Side chain choices in a minibinder against Oerskovia HicB

A leucine flanked by acidic side chains stands out on a helix of the target, the antitoxin HicB from Oerskovia. Next to it, a set of strands offers a mix of aromatic, small and charged residues. A 66-residue minibinder was modelled across both surfaces. All the structures and binding effects described here were computed, and none was measured.

Target sequence: MSSTTYQAQVRRDGRWWFVYVPELDTAGQARTLSEARDVAQEVIGLYLDIEPETVSVELEIELPEAARELWTVAAEREAEARAAVAAAAAMRREAIRKMTHDGISQADSARALGISQQRVSQLIHS

Starting binder: PPNFTPEDLEMLRIRLKLIRVLSAALAASIRRGDLSPRAERRRRRFVRVIGRSEGAVLRIYIRAMQ

Structure prediction before any mutation:
């Protein structure tokens, strides 16, 4: 008999965390988020008439709307910054390739660009 | 009339169902009369979860009446 992993949706409800198991339409509440897994196991075990510790649960924690929006925007801004850094690195690689095509050594390219020769080599081979 | 949000109504649905279902299960467990330590632990869990759900219902009602 295979073990089923239940999904538990956890969201803030006043000073409590509401713990809802949609697969069984059952719920509990936790004082702290660290207790949420135990609460989910308790209510599932009670519903299925099995020992709570035998229940496998995966938590899905829902952030408050305002915090979720800020966290999402922050992640998007970070992704944009990473993309900009990658684009700059690509432009630097192309610049070095053009210098090489013109017969400029890696050593001279490093001196002209104000970076180490090791960095020039890394950019060429990336 | 109380100012229930849609979220309040869904939580009330879940909590009231849980109270009804677990109260019926608790009553059945009491009628069976099993006095084993496992059965007693299970009855205590029923009581605890029912009570917490009743408290949550009360909190929703009090907030909605303000």

The binder's first helix lay along the target's strands, near F18, Y20, D25 and A27. Its second helix covered that leucine, target L46, presented arginines to target E42, D49 and E51, and continued toward target Q29 and W16. Each candidate was made from the best design so far, which I call the parent, and compared with it.

R59L was predicted to be neutral for binding relative to the parent. In the second helix, R59 had rested against target W16 and hydrogen bonded to target Q29, whereas leucine only grazed W16. New contacts elsewhere, including a salt bridge from binder R63 to target D13, may have made up the difference. The edit was not kept.

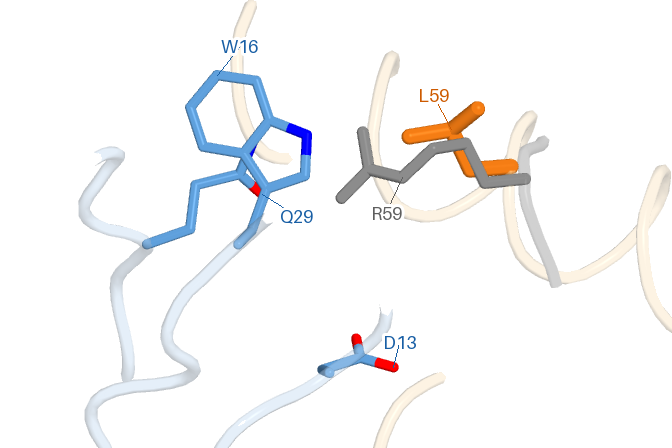
R59L beside target D13, W16 and Q29, with the old side chain in gray, the new one in orange and target residues in blue. Throughout, dashed lines are the polar contacts of just the one model drawn; the text counts only contacts that most of the models share.

K17Y was expected to weaken binding and was dropped. This first-helix lysine had lain against target D25 and formed a salt bridge with it. The variant could not be placed reliably, but tyrosine has no positive charge to offer an aspartate, which is a plausible cause.

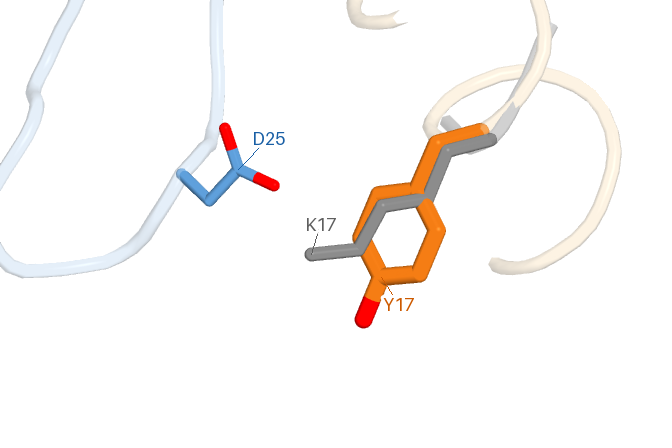
K17Y beside target D25.

With L18R, predicted binding went down sharply. Binder L18, in the first helix, had sat on target T26 and A27. No dependable model of the variant complex emerged, so I can only infer that a long, charged side chain was a poor match for this uncharged patch. Leucine stayed.

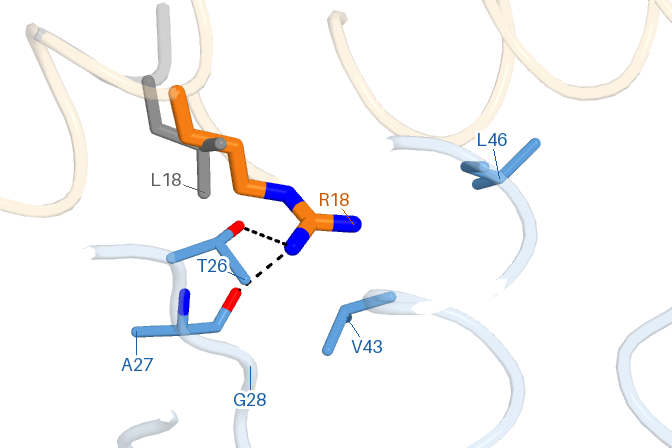
L18R with target T26, A27, G28, V43 and L46.

Once R48Y was in the sequence, computed affinity was lower, so the parent stood. R48 had made a salt bridge from the second helix to target E42. Where the tyrosine would sit was uncertain, but losing that charge pair probably contributed.

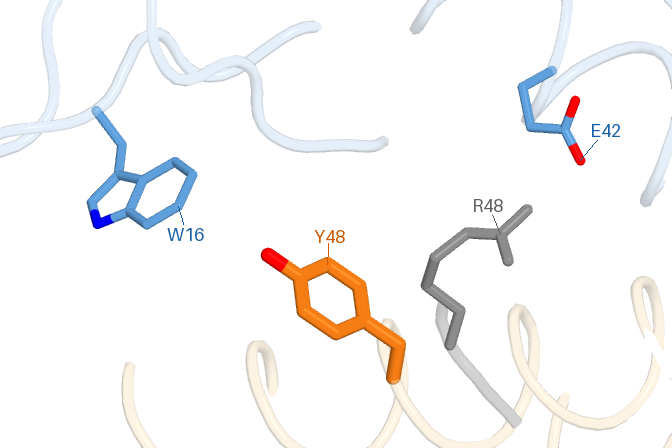
R48Y near target W16 and E42.

When L18Y was introduced, the modelled interaction weakened, and this edit was also discarded. It replaced the leucine on target T26 and A27 with a rigid ring ending in a hydroxyl. That combination of length and polarity may have been hard to accommodate, although there was no trustworthy pose to check.

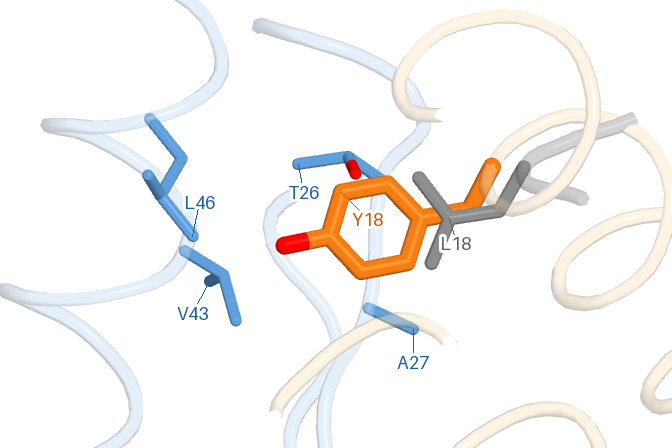
L18Y with target T26, A27, V43 and L46.

In the E7L+L18A+R42G variant, predicted recognition of the target was far poorer than in the parent. Binder E7 had paired with target R11, L18 had covered target T26 and A27, and R42 had paired with target D49. The edits removed both charges, shortened the leucine and put a flexible glycine in the second helix. The binder's placement became unclear, and the loss could not be assigned to any one edit. None was kept.

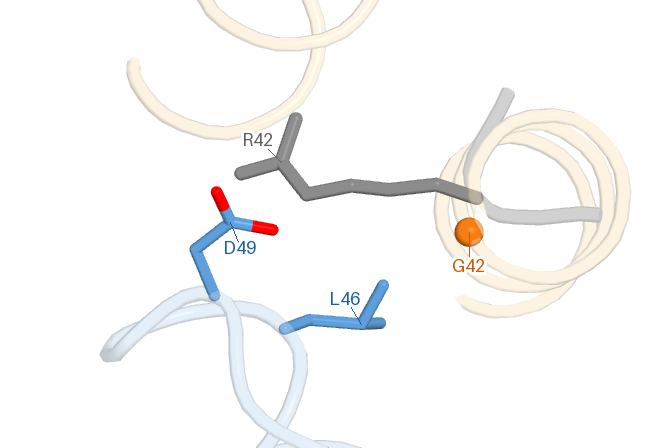
R42G beside target L46 and D49.

R45K was likely to be neutral for binding and was not adopted. In the second helix, R45 had touched target L46 and P52 while forming a salt bridge with target E51. Lysine lay against target E42 and L46 instead. Keeping a long, positive side chain in this acidic area apparently sufficed without that particular bridge.

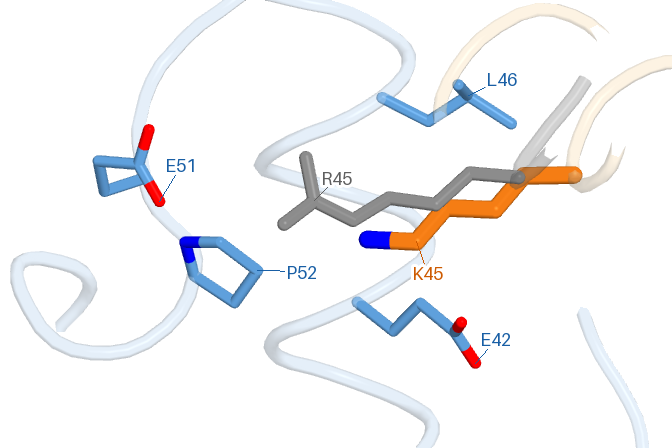
R45K among target E42, L46, E51 and P52.

R15F was expected to improve binding greatly. The first-helix arginine had leaned on target F18 and hydrogen bonded to target Q29. Phenylalanine gave up the hydrogen bond but spread across target F18, A27, G28 and Q29. Alanine and glycine leave a strand's surface low and open, so a flat ring could plausibly settle there and bury nonpolar surface beside the target's own ring. Binder K17 also gained a hydrogen bond to the backbone of target D25. This candidate became the parent.

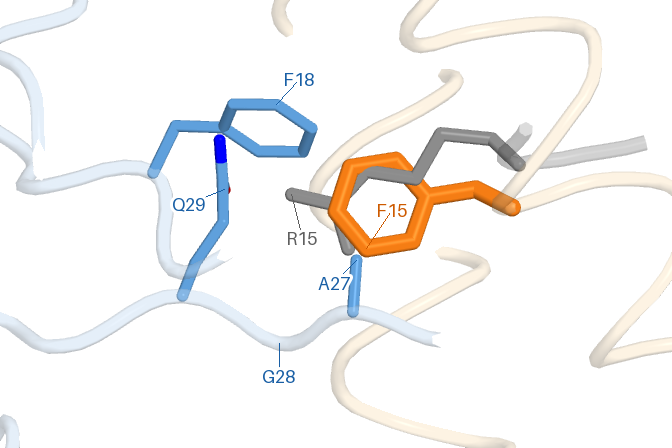
R15F with target F18, A27, G28 and Q29.

With N3V, computed binding fell steeply, and the edit was rejected. N3 sat in a loop near the binder's N terminus and had no lasting contact with the target, while the variant gave no reliable pose. The contacts did not explain this result.

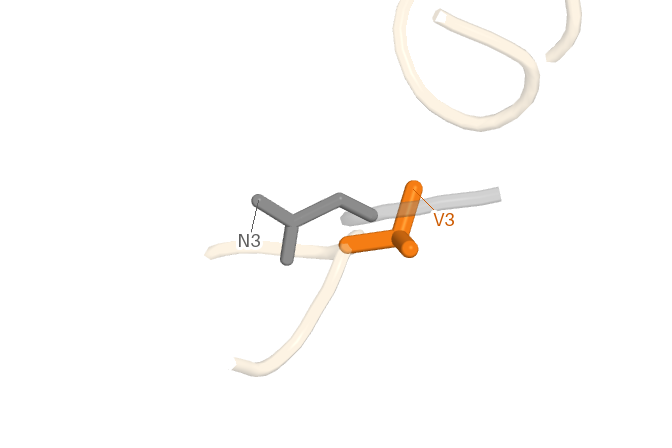
N3V on the binder, with no target residue close enough to be drawn.

Once L35Q+R38Y+R52S was in the sequence, predicted affinity was higher. Binder position 35, in a loop, made no consistent contact before or after. In the second helix, R38 had held target D49 through a salt bridge and a hydrogen bond to its backbone, and the tyrosine found no steady partner in this model. R52 had paired with target E42 in the parent, whereas serine hydrogen bonded to target Q29, with a backbone hydrogen bond as well. A small residue may have let the helix sit closer to the strand, but no candidate isolated that effect. All three edits went into the new parent.

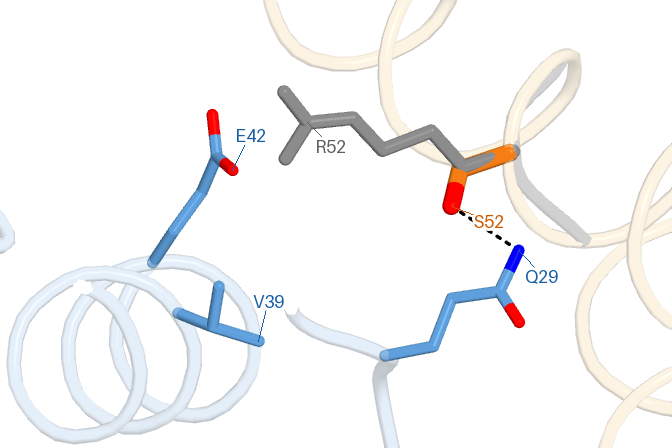
R52S with target Q29, V39 and E42.

When R63L was introduced, the modelled interaction weakened severely. Near the end of the second helix, R63 had formed a salt bridge with target D13. Leucine made no sustained contact and the binder shifted on the target, suggesting that the bridge had helped hold this end in place. Arginine was retained.

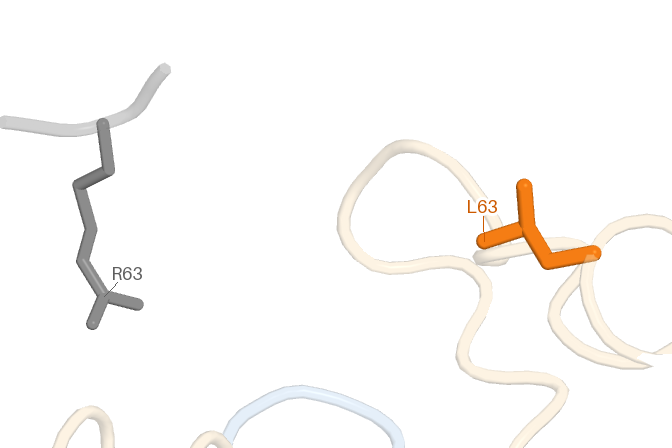
R63L, with the old binder laid onto the new pose and no target residue close enough to be drawn.

In the F46L variant, computed recognition was improved over the parent. Binder position 46, in the second helix, lay against the target's own L46 both before and after. Elsewhere, binder L18 gained contact with target A27 and binder Y38 with target I50, although S52 kept only its backbone hydrogen bond with target Q29. The smaller, branched side chain may have let the surfaces fit together better while keeping the contact nonpolar. F46L was carried forward.

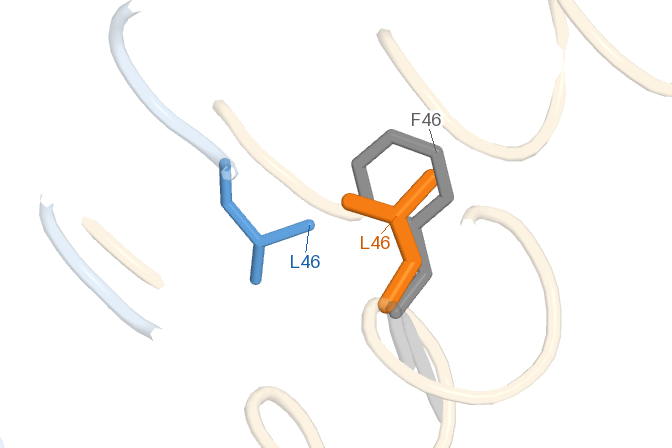
Binder edit F46L beside target L46.

K17E+R41M+R42F was predicted to be strongly detrimental to binding relative to the parent. Binder K17, R41 and R42 had formed salt bridges with target D25, E51 and D49, respectively. K17 and R42 had also hydrogen bonded to the target's backbone. The variant had no convincing pose, but stripping positive charge from both helices and placing a glutamate near target D25 would be expected to suit this acidic surface badly. The individual effects could not be separated, and the set was dropped.

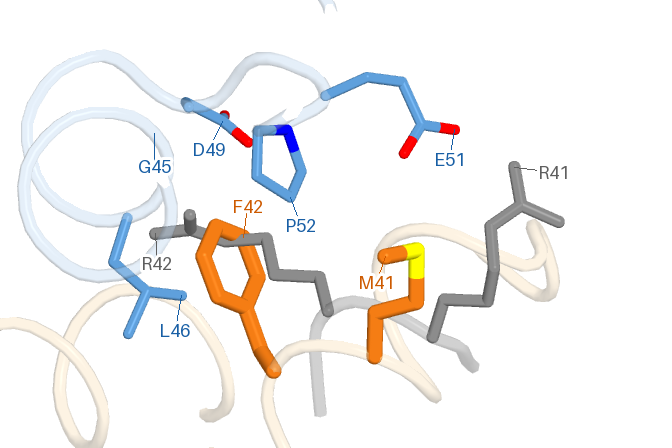
R42F and R41M, with the variant laid onto the parent's pose, near target G45, L46, D49, E51 and P52.

R45H was expected to leave binding about as it was. Histidine preserved the arginine's packing with target L46 and P52, and traded the salt bridge to target E51 for packing and a hydrogen bond with target E42. As with lysine, covering the target's leucine seemed to matter more than which acid was engaged. The parent kept R45.

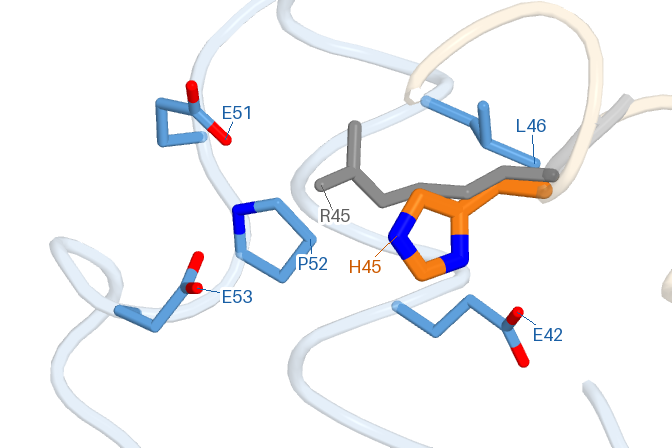
R45H among target E42, L46, E51, P52 and E53.

With M11T+R59I+R63K, predicted binding went down. Binder M11 had lain across target D13 and F18, while threonine still touched F18 and hydrogen bonded to target R11. In the second helix, both arginines had paired with target D13, and R59 had also reached target W16 and Q29. Neither replacement held a stable contact, even though lysine kept the charge. Loosening this end was a reasonable explanation, but M11T could have contributed too. The edits were set aside.

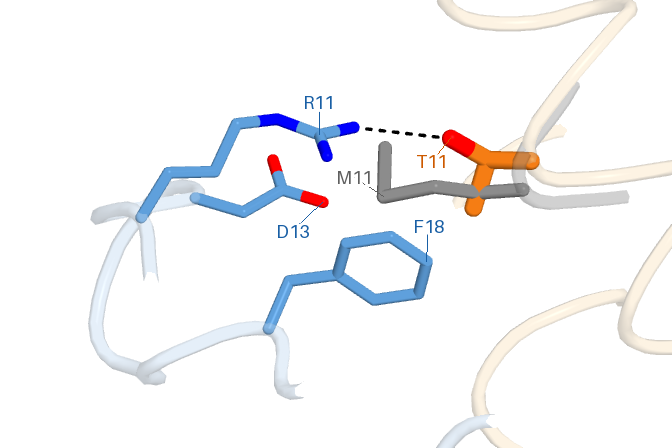
M11T with target R11, D13 and F18.

Once R42F+V49R+S52L was in the sequence, modelled affinity was lower. All three positions lay in the second helix. Phenylalanine still touched target L46 and D49, but lost the arginine's salt bridge to D49 and its hydrogen bond to the backbone of L46. At binder position 49, valine had packed against target E42 and L46, and arginine stayed on the leucine while forming a salt bridge with E42. L52 preserved the backbone hydrogen bond with target Q29. The new charge pair may not have repaid the lost bonds and added bulk, though no single edit could be blamed. The parent was unchanged.

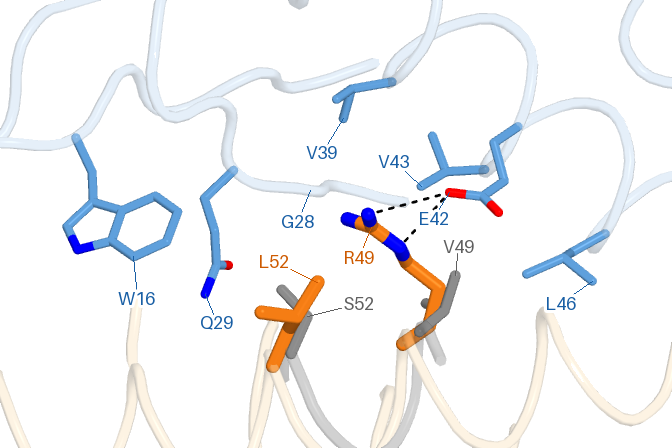
V49R and S52L near target Q29, E42, V43 and L46.

When L18F was introduced, the predicted interaction persisted essentially unaltered. Leucine had touched target A27, whereas the ring reached target T26, V43 and Y47. Binder L22 gained packing on target L46 and binder R42 lost it, so the changes may have roughly cancelled. This hinted that tyrosine's earlier difficulty came from its hydroxyl, although that candidate had a different parent. L18F was not taken up.

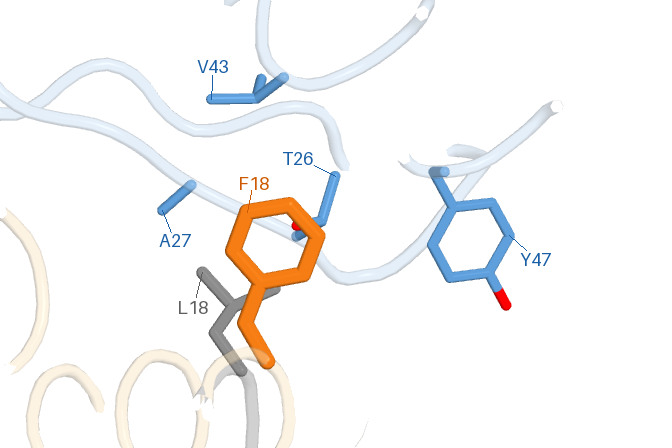
L18F with target T26, A27, V43 and Y47.

In the I14V+L18N+A56S variant, computed recognition was about equal to the parent's. Valine covered target Y20, T26 and A27 just as isoleucine had. Asparagine replaced the leucine's packing with hydrogen bonds to target T26, Y47 and the backbone of A27. In the second helix, A56 had only brushed target Q29, and serine hydrogen bonded to it while binder S52 lost its own bond there. A compact polar residue thus seemed tolerable at binder position 18 when it found partners, at least alongside these other edits. The set was not adopted.

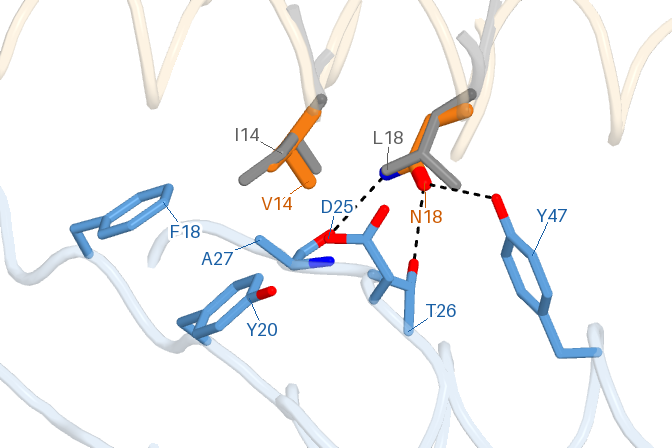
I14V and L18N with target F18, Y20, D25, T26, A27 and Y47.

The best design overall was R15F+L35Q+R38Y+F46L+R52S. It was predicted to bind far better than the starting binder, and its interface was modelled with confidence.

Final binder: PPNFTPEDLEMLRIFLKLIRVLSAALAASIRRGDQSPYAERRRRRLVRVIGSSEGAVLRIYIRAMQ

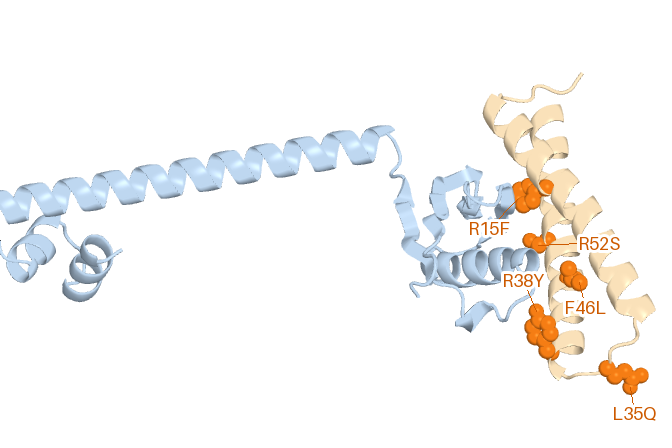
The whole final complex, with the target in pale blue, the binder in pale orange and the side chains that differ from the start as orange spheres.

For this target, the predictions favored nonpolar packing in the middle of the interface with positive charges around it. The clearest gain came from phenylalanine at binder position 15, over target F18, A27 and G28, with binder M11 and I14 covering the nearby strand surface. Against target L46, leucine was preferred to phenylalanine at binder position 46, with V49 alongside. Binder position 18 accepted leucine, phenylalanine or, in combination, asparagine. Serine at 52 near target Q29 and tyrosine at 38 near target I50 were favored only as part of a set with L35Q.

Around that core, the predictions favored keeping binder K17 for target D25, R48 for target E42 and R63 for target D13. They probably also favored R42 for target D49, though it was only ever changed with other residues. Binder positions 45 and 59 were more forgiving of the single edits tried. The changes they argued against were putting hydrophobic or aromatic residues in place of those key positive charges, arginine or tyrosine at binder position 18, and valine at binder position 3, even though N3 had no steady hold on the target.